The target is a DUF3052 domain-containing protein, and the binder is a nanobody (VHH).

Target sequence: MKSLISRLKLKNRDHIVVLNKPDDFEDELNALGLKEVLISESLIQTSCVGFAILFITSRQQLIDQMLTLLPKLDDDCVLWIAYPQKTSKALIVELYHDNAWDDLMDFWLKPVRQIEINANWNAMRFKKIDYVPLKKAT

Starting nanobody: QVQLVETGGGLVQAGGSLRLSCATSGFDIRIKGMGWYRQAPGKERELVASILPFGKTDYADSVKGRFTISRDNAKNTISLEMNSLKPDDTAVYYCNIVTPGRRAIENWGQGTQVTVSS

Here is the predicted structure of the unmutated complex.
């Protein structure tokens, strides 16, 4: 199994944004021993985001927080949405339905890879969707 | 309660210009793809210009080089600058969100009529 640094694409980062960071992820970060990395836990005073993990415990929290995060994402940002494991008592049932990520599609973000962070959290990575050209006139 | 109010249409001679404006409320245009659609009588509504939340624009072939979409996030408005107008551009013009998926768009404004005479 690849390391958490590798799975989350944390290598060679000087600044990461971790929103709604849970206590068990704090322990994971400390164990990684990241050197010279600024870890921001809010978007106040942050103008450009190249790496973000947003922890959510509800679908409404995802939508609300994306309104402030989306305008600040760099074009090539690594964006993770972290959500509870299916076995969690904090399960967000909607994220395990067929249309789970439809709201992020409306923000022009597409899901690209799921990983396990730990026993309590999964994460889905998102990328910006480039607009498909309009159909050619005939 | 999403609202879309289109203005700026009118009657114009071929070769003329118009600037359409779309006032939006009930959502944040900074985080949505936005576009201008048009519908001529008896035809399906078609997307003619779009602007993504990240700034990329795209145009239907029939309007490329003549139309320019822009967005004013501070005013919650999008605009369509239409130059070198042709009779074939005659239609009701609507603004709305643009999604990359196949989700139906259900909430439309009244539109603004553009009529281009020869």
């Amino acid at each position: 199994m690849k390391s958490l640094i590798s799975r989350l694409k944390l290598k060679n980062r000087d600044h990461i944004v971790v929103l709604n960071k849970p206590d068990d992820f704090e322990d994971e970060l400390n164990a990684l021993g990241l050197k010279e990395v600024l870890i921001s836990e809010s978007l106040i005073q942050t103008s450009c985001v190249g790496f973000a993990i947003l922890f959510i415990t509800s679908r409404q929290q995802l939508i609300d927080q994306m309104l402030t995060l989306l305008p600040k994402l760099d074009d090539d940002c690594v964006l993770w949405i972290a959500y509870p494991q299916k076995t969690s008592k904090a399960l967000i049932v909607e994220l395990y339905h067929d249309n789970a990520w439809d709201d992020l599609m409306d923000f022009w973000l597409k899901p690209v890879r799921q990983i396990e962070i730990n026993a309590n959290w999964n994460a889905m990575r998102f990328k910006k969707i480039d607009y498909v050209p309009l159909k050619k006139a005939t | 309660q999403v609202q879309l109010v289109e203005t700026g249409g009118g009657l114009v001679q071929a070769g003329g210009s118009l600037r359409l404006s779309c006032a939006t409320s009930g959502f944040d245009i900074r985080i949505k793809g936005m576009g201008w659609y048009r519908q001529a009588p008896g035809k399906e509504r078609e997307l003619v210009a779009s602007i993504l939340p990240f700034g990329k624009t795209d145009y239907a072939d029939s309007v490329k080089g003549r139309f320019t979409i822009s967005r004013d996030n501070a005013k919650n408005t999008i605009s369509l600058e239409m130059n070198s107008l042709k009779p074939d551009d005659t239609a009701v013009y609507y603004c709305n969100i643009v999604t990359p998926g196949r989700r139906a768009i259900e909430n439309w404004g009244q539109g603004t009529q553009v009529t281009v005479s020869s």

The target site combines helical hydrophobic residues (Leu67, Leu70, Pro71, Met105, Phe107), an acidic cluster (Asp102, Asp103, Asp106), and loop residues including Trp108 and Ile129 to Leu134. Numbering is sequential along each chain and follows no antibody scheme. Nothing here is measured: every structure and outcome is computed.

Each round is compared with the parent, the best design so far, and its replacements carry forward only if they improve on it.

## Round 1: P100M

Binder Pro100, in CDR3, rests against target Met105, Trp108 and Ile129. The predicted call on P100M is no change in binding. Methionine keeps these neighbours and also reaches target Tyr131 and Pro133, with no evident benefit.

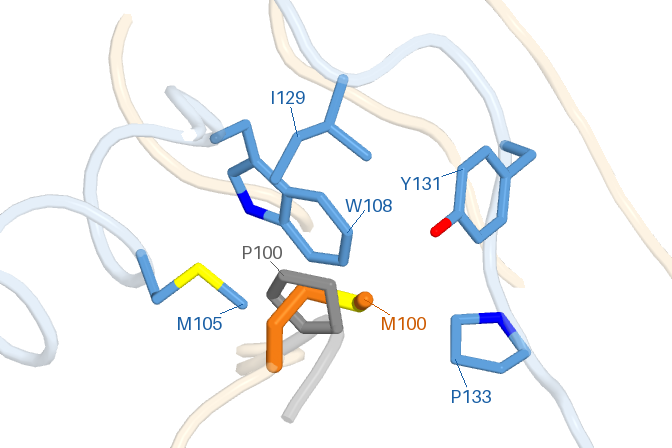
P100M with target Met105, Trp108, Ile129, Tyr131 and Pro133, showing the old side chain in gray, the new in orange and target residues in blue. In every panel, a dashed line is a polar contact in that particular model; the text counts only contacts that most of the models share.

## Round 2: P100M, G101S

The same proline replacement is paired with serine at binder Gly101, which has no stable contact. With this variant, binding is expected to stay level with the parent. Met100 reaches target Tyr131 and Pro133 but leaves Met105. Ser101 grazes target Asp106, and binder Thr99 gains a hydrogen bond to it, without a net advantage.

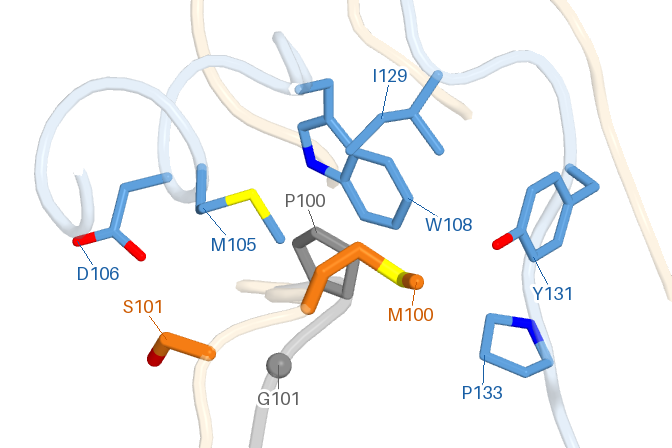
P100M and G101S with target Met105, Asp106, Trp108, Tyr131 and Pro133.

## Round 3: R30V, I31Y

In CDR1, Arg30 brushes target Leu67, while Ile31 lies against target Leu67, Leu70, Pro71 and Phe107. For R30V with I31Y, the model expects binding to hold. Tyr31 keeps those contacts and hydrogen-bonds to the Leu67 backbone, while Val30 finds no lasting partner. The replacements may be neutral or may cancel.

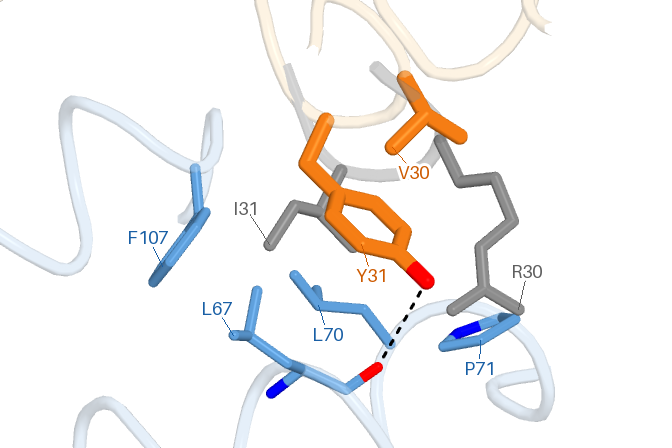
R30V and I31Y with target Leu67, Leu70, Pro71 and Phe107.

## Round 4: I31M, G33Y, R103A

Binder Ile31 sits on that hydrophobic patch, Gly33 skims target Trp108, and Arg103 forms a salt bridge with target Asp106. Together, I31M, G33Y and R103A are predicted to weaken binding. No reliable pose emerges. Crowding at position 33 and removal of the salt bridge are both plausible causes.

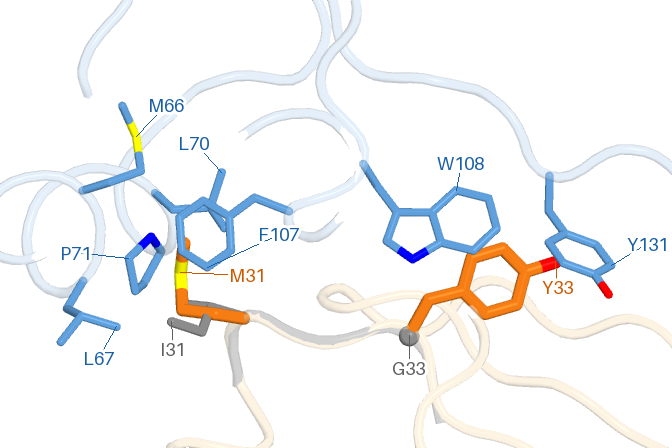
I31M and G33Y laid onto the parent's pose, with target Leu67, Leu70, Phe107, Trp108 and Tyr131.

## Round 5: G33Y, P100W

Binder Gly33 and Pro100, both next to target Trp108, become large aromatics. The predicted call is reduced binding. Again the nanobody cannot be placed with confidence. G33Y is common to both such rounds, suggesting little room there, though it is never tested alone.

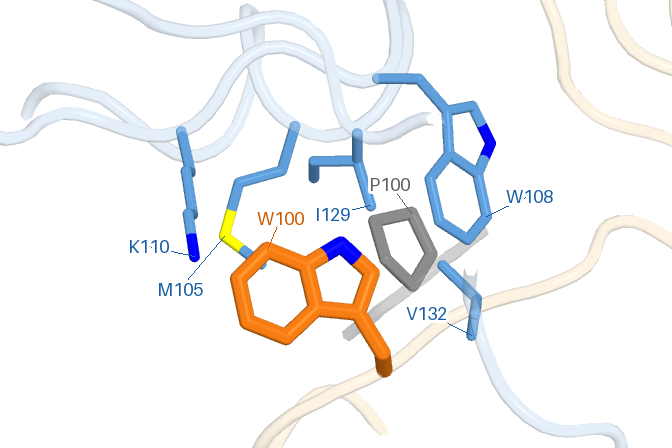
P100W with target Met105, Trp108, Lys110, Ile129 and Val132.

## Round 6: I31L, T99Y, G101S

Binder Ile31 contacts the patch around target Leu67, Thr99 only grazes target Asp106 and Trp108, and Gly101 has no regular partner. With I31L, T99Y and G101S, binding is expected to increase, making this the new parent. Leu31 keeps target Leu67 and Phe107, Tyr99 lies against Asp106, and Ser101 stays unengaged. Tyrosine's broader surface may help, but no single replacement can take the credit.

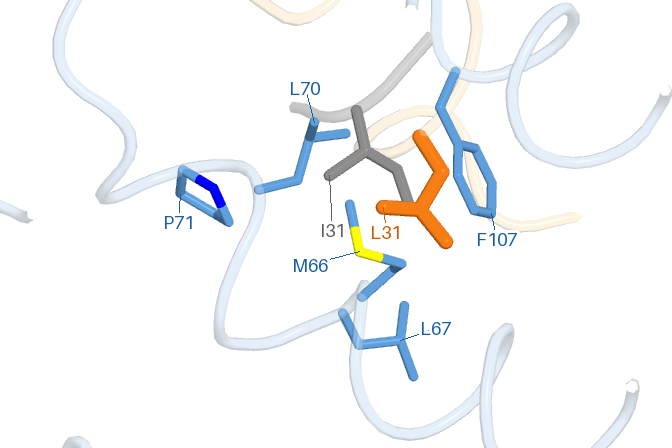
I31L with target Met66, Leu67, Leu70, Pro71 and Phe107.

## Round 7: S50I

Ser50, in CDR2, makes marginal contact with target Val132. For S50I, the model expects binding to rise, and the replacement is kept. Ile50 settles against target Trp108 and Val132. A branched hydrocarbon probably fills the space beside these nonpolar residues better than a short, polar serine.

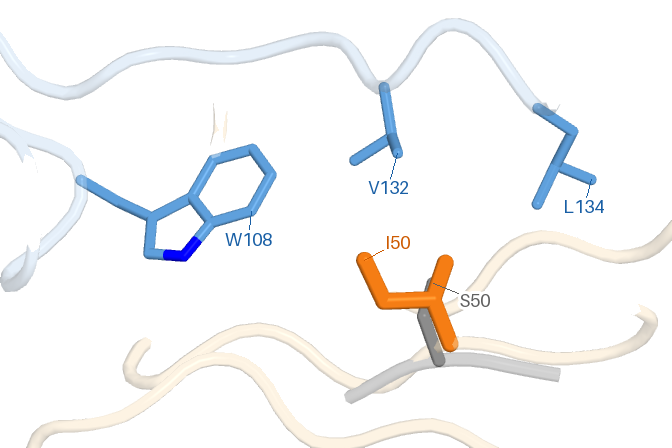
S50I with target Trp108, Val132 and Leu134.

## Round 8: P53L, D58S

In CDR2, Pro53 touches target Trp108 and Asp58 touches target Leu134. P53L with D58S is predicted to weaken binding. Leu53 adds target Phe107, while Ser58 trades Leu134 for target Tyr131. The contacts do not clearly explain the decline, though losing proline's rigidity could contribute.

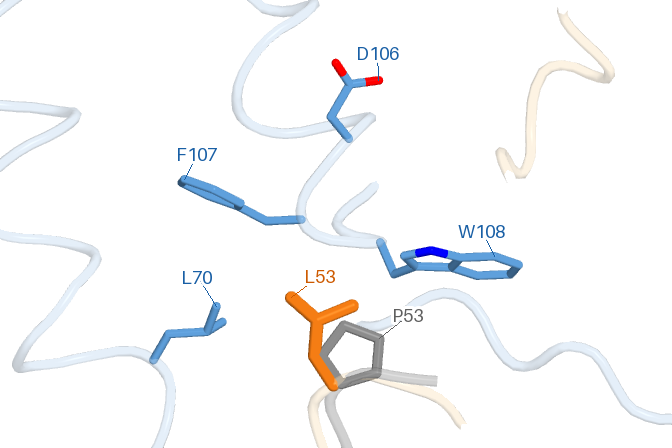
P53L with target Leu70, Asp106, Phe107 and Trp108.

## Round 9: K32Y, R102K

Binder Lys32 scarcely reaches target Asp106 and Phe107, and binder Arg102 has no persistent contact. The predicted call on K32Y with R102K is enhanced binding, so both carry forward. Tyr32 rests against both target residues, while Lys102 remains unengaged. Binder Asp28 and Asp61 also pick up target Leu67 and Lys136, respectively. An aromatic ring beside Phe107 is a plausible benefit, although this round does not isolate it.

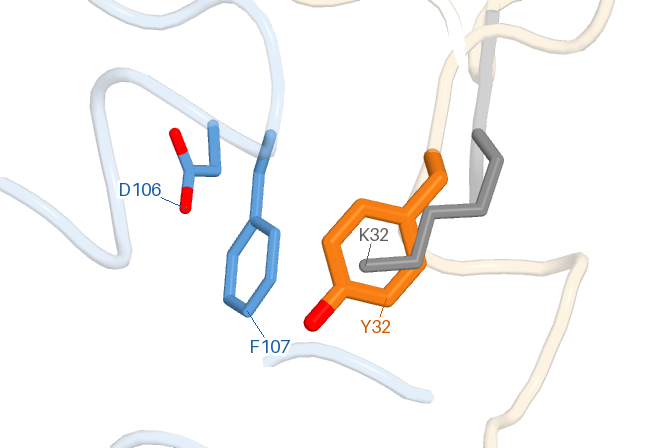
K32Y with target Asp106 and Phe107.

## Round 10: L31F

In the current parent, Leu31 nestles among target Met66, Leu67 and Phe107. With L31F, binding is expected to decrease. Phe31 gains target Leu70 and Pro71 but leaves Met66, and the contacts made by binder Asp28 and Asp61 disappear. The ring may shift how this parent sits on the target. Tyrosine is tolerated here in round 3, so any penalty for bulk seems to depend on context.

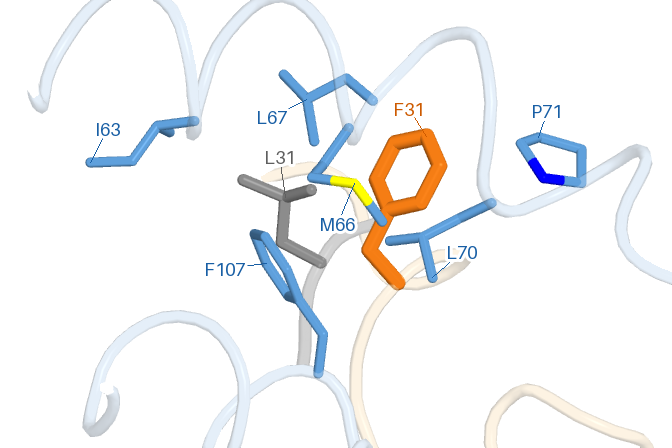
L31F with target Met66, Leu67, Leu70, Pro71 and Phe107.

## Round 11: D28Y, P100M

Binder Asp28 touches target Leu67, and Pro100 still meets target Met105, Trp108 and Ile129. For D28Y with P100M, the model expects binding to rise, and both join the parent.

Tyr28 offers Leu67 a less polar neighbour. Met100 keeps proline's contacts and adds a backbone hydrogen bond to target Asp106. Binder Ser101 now touches target Asp102 and hydrogen-bonds to Asp106 through backbone and side chain. Meanwhile, binder Val98 loses its backbone hydrogen bond to Trp108, and Asp61 leaves target Lys136.

Replacing proline frees a backbone NH, which could help CDR3 engage the carboxylate. Since P100M is neutral in rounds 1 and 2, the gain presumably depends on Tyr28 or on the replacements adopted since.

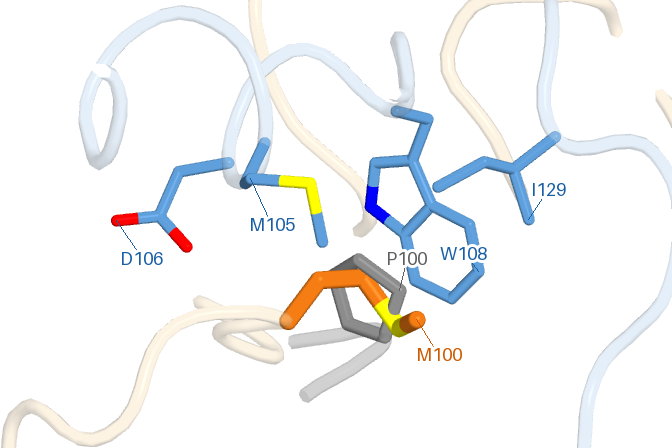
P100M with target Met105, Asp106, Trp108 and Ile129.

## Round 12: Y32K, S101Y

Binder Tyr32 lies against target Asp106 and Phe107, while Ser101 touches target Asp102 and hydrogen-bonds to Asp106. Y32K with S101Y is predicted to weaken binding sharply.

Lys32 forms a salt bridge with Asp106, but Tyr101 moves to target Met105, and the hydrogen bonds from binder positions 100 and 101 vanish. Binder Arg103 loses its salt bridge with target Asp103, though it also escapes the like charge of target Arg59. Gains elsewhere, including the restored hydrogen bond from binder Val98, apparently cannot offset the disrupted CDR3 network and the missing ring at position 32.

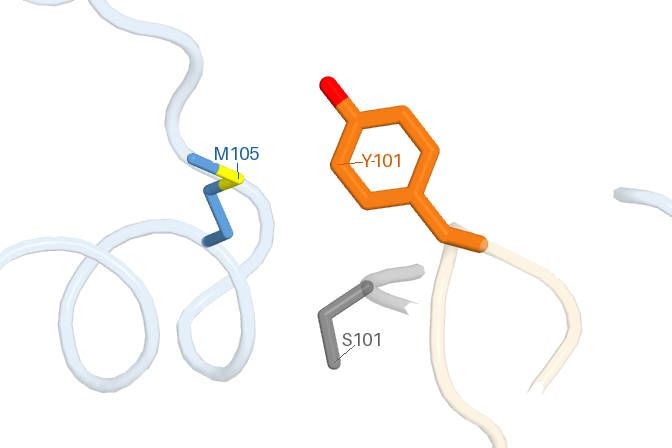
S101Y with target Met105, the parent laid onto the variant's pose.

## Round 13: L52K, I105V

Binder Leu52 contacts target Trp108, Asp130 and Val132, whereas binder Ile105 has no consistent partner. The predicted call on L52K with I105V is unchanged binding. Lys52 retains only Trp108. Other contacts reshuffle, perhaps in balance: binder Lys56 loses its hydrogen bond to the target Asp130 backbone, for example, while binder Leu47 gains target Pro133.

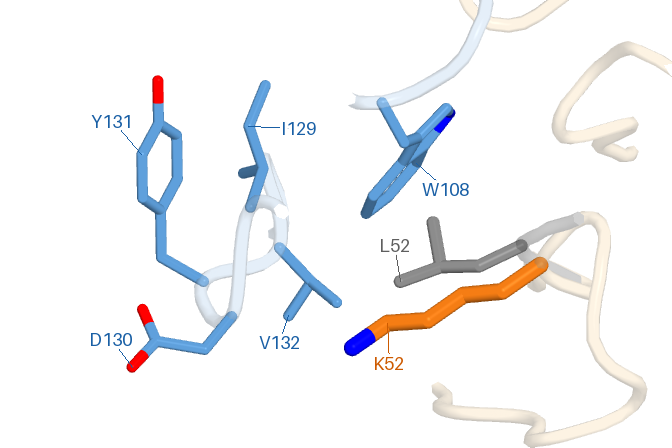
L52K with target Trp108, Asp130 and Val132.

## Round 14: Y32H

Binder Tyr32, which spans target Asp106 and Phe107, is now replaced alone. With Y32H, binding is expected to decrease. His32 keeps Phe107 but loses Asp106, suggesting that the smaller ring covers this surface less well. This agrees with tyrosine-bearing designs outranking lysine-bearing ones in rounds 9 and 12.

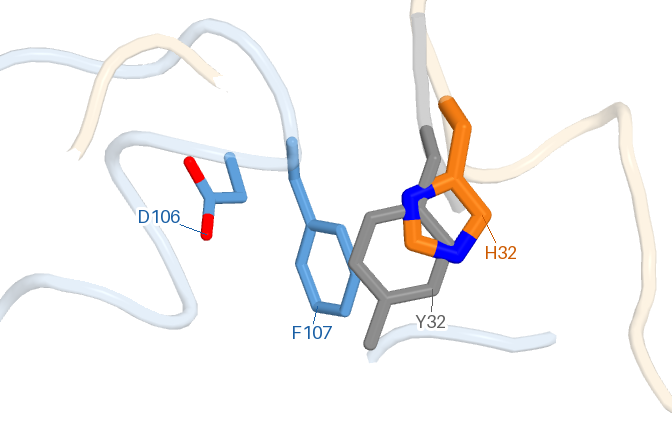
Y32H with target Asp106 and Phe107.

## Round 15: R30L

Binder Arg30 leans on target Leu67 and hydrogen-bonds to its backbone. For R30L, the model expects binding to rise, and the replacement is kept. Leu30 gives up the hydrogen bond but contacts both Leu67 and target Pro71. This patch seems to suit a nonpolar side chain with enough reach, as the shorter valine of round 3 makes no stable contact, albeit in another background.

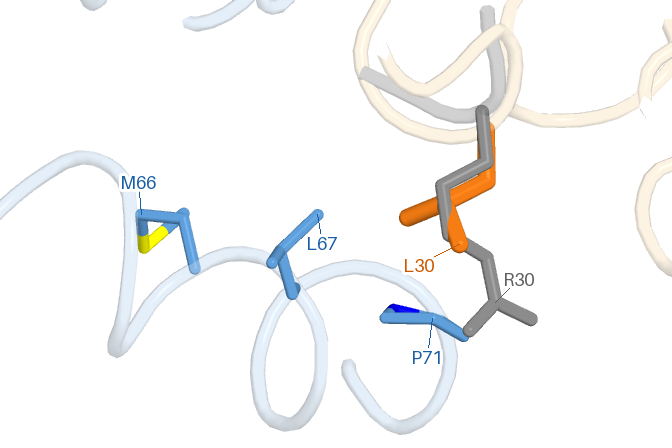
R30L with target Met66, Leu67 and Pro71.

## The resulting design

The round 15 design is the overall best, with a confidently modelled interface and predicted binding far better than at the start. It carries D28Y, R30L, I31L, K32Y, S50I, T99Y, P100M, G101S and R102K.

Final nanobody: QVQLVETGGGLVQAGGSLRLSCATSGFYILLYGMGWYRQAPGKERELVAIILPFGKTDYADSVKGRFTISRDNAKNTISLEMNSLKPDDTAVYYCNIVYMSKRAIENWGQGTQVTVSS

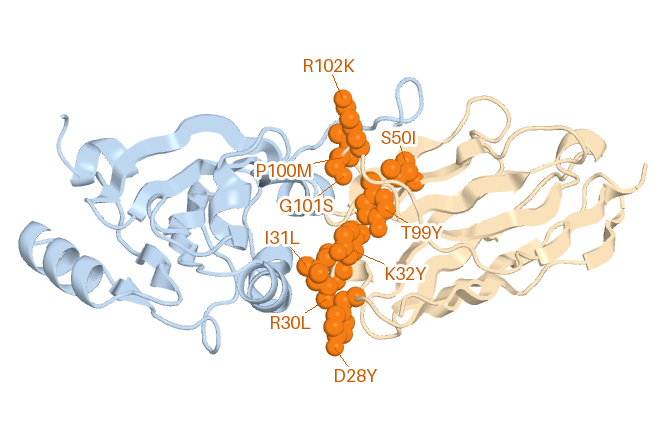
The final complex, with the target pale blue, the binder pale orange and side chains that differ from the start as orange spheres.

## What this target wants

The predictions favor a hydrophobic CDR1 over target Met66, Leu67, Pro71 and Phe107, with leucines at binder positions 30 and 31 and tyrosines at 28 and 32. Around target Trp108, they favor nonpolar Ile50 alongside the binder's original Pro53 and Phe54, while position 52 appears more tolerant.

At the acidic cluster, the favored CDR3 sets Tyr99 against target Asp106, offers that residue hydrogen bonds from Ser101 and the Met100 backbone, and keeps Arg103 for salt bridges to target Asp103 and Asp106. Single replacements support binder Leu30, Leu31, Tyr32 and Ile50, whereas the rest is inferred from combinations and contacts.

The predictions argue against Phe31 and His32 in the binder. Grouped replacements also warn against bulk at positions 33 and 101, tryptophan at 100, and changing Pro53 and Asp58 together.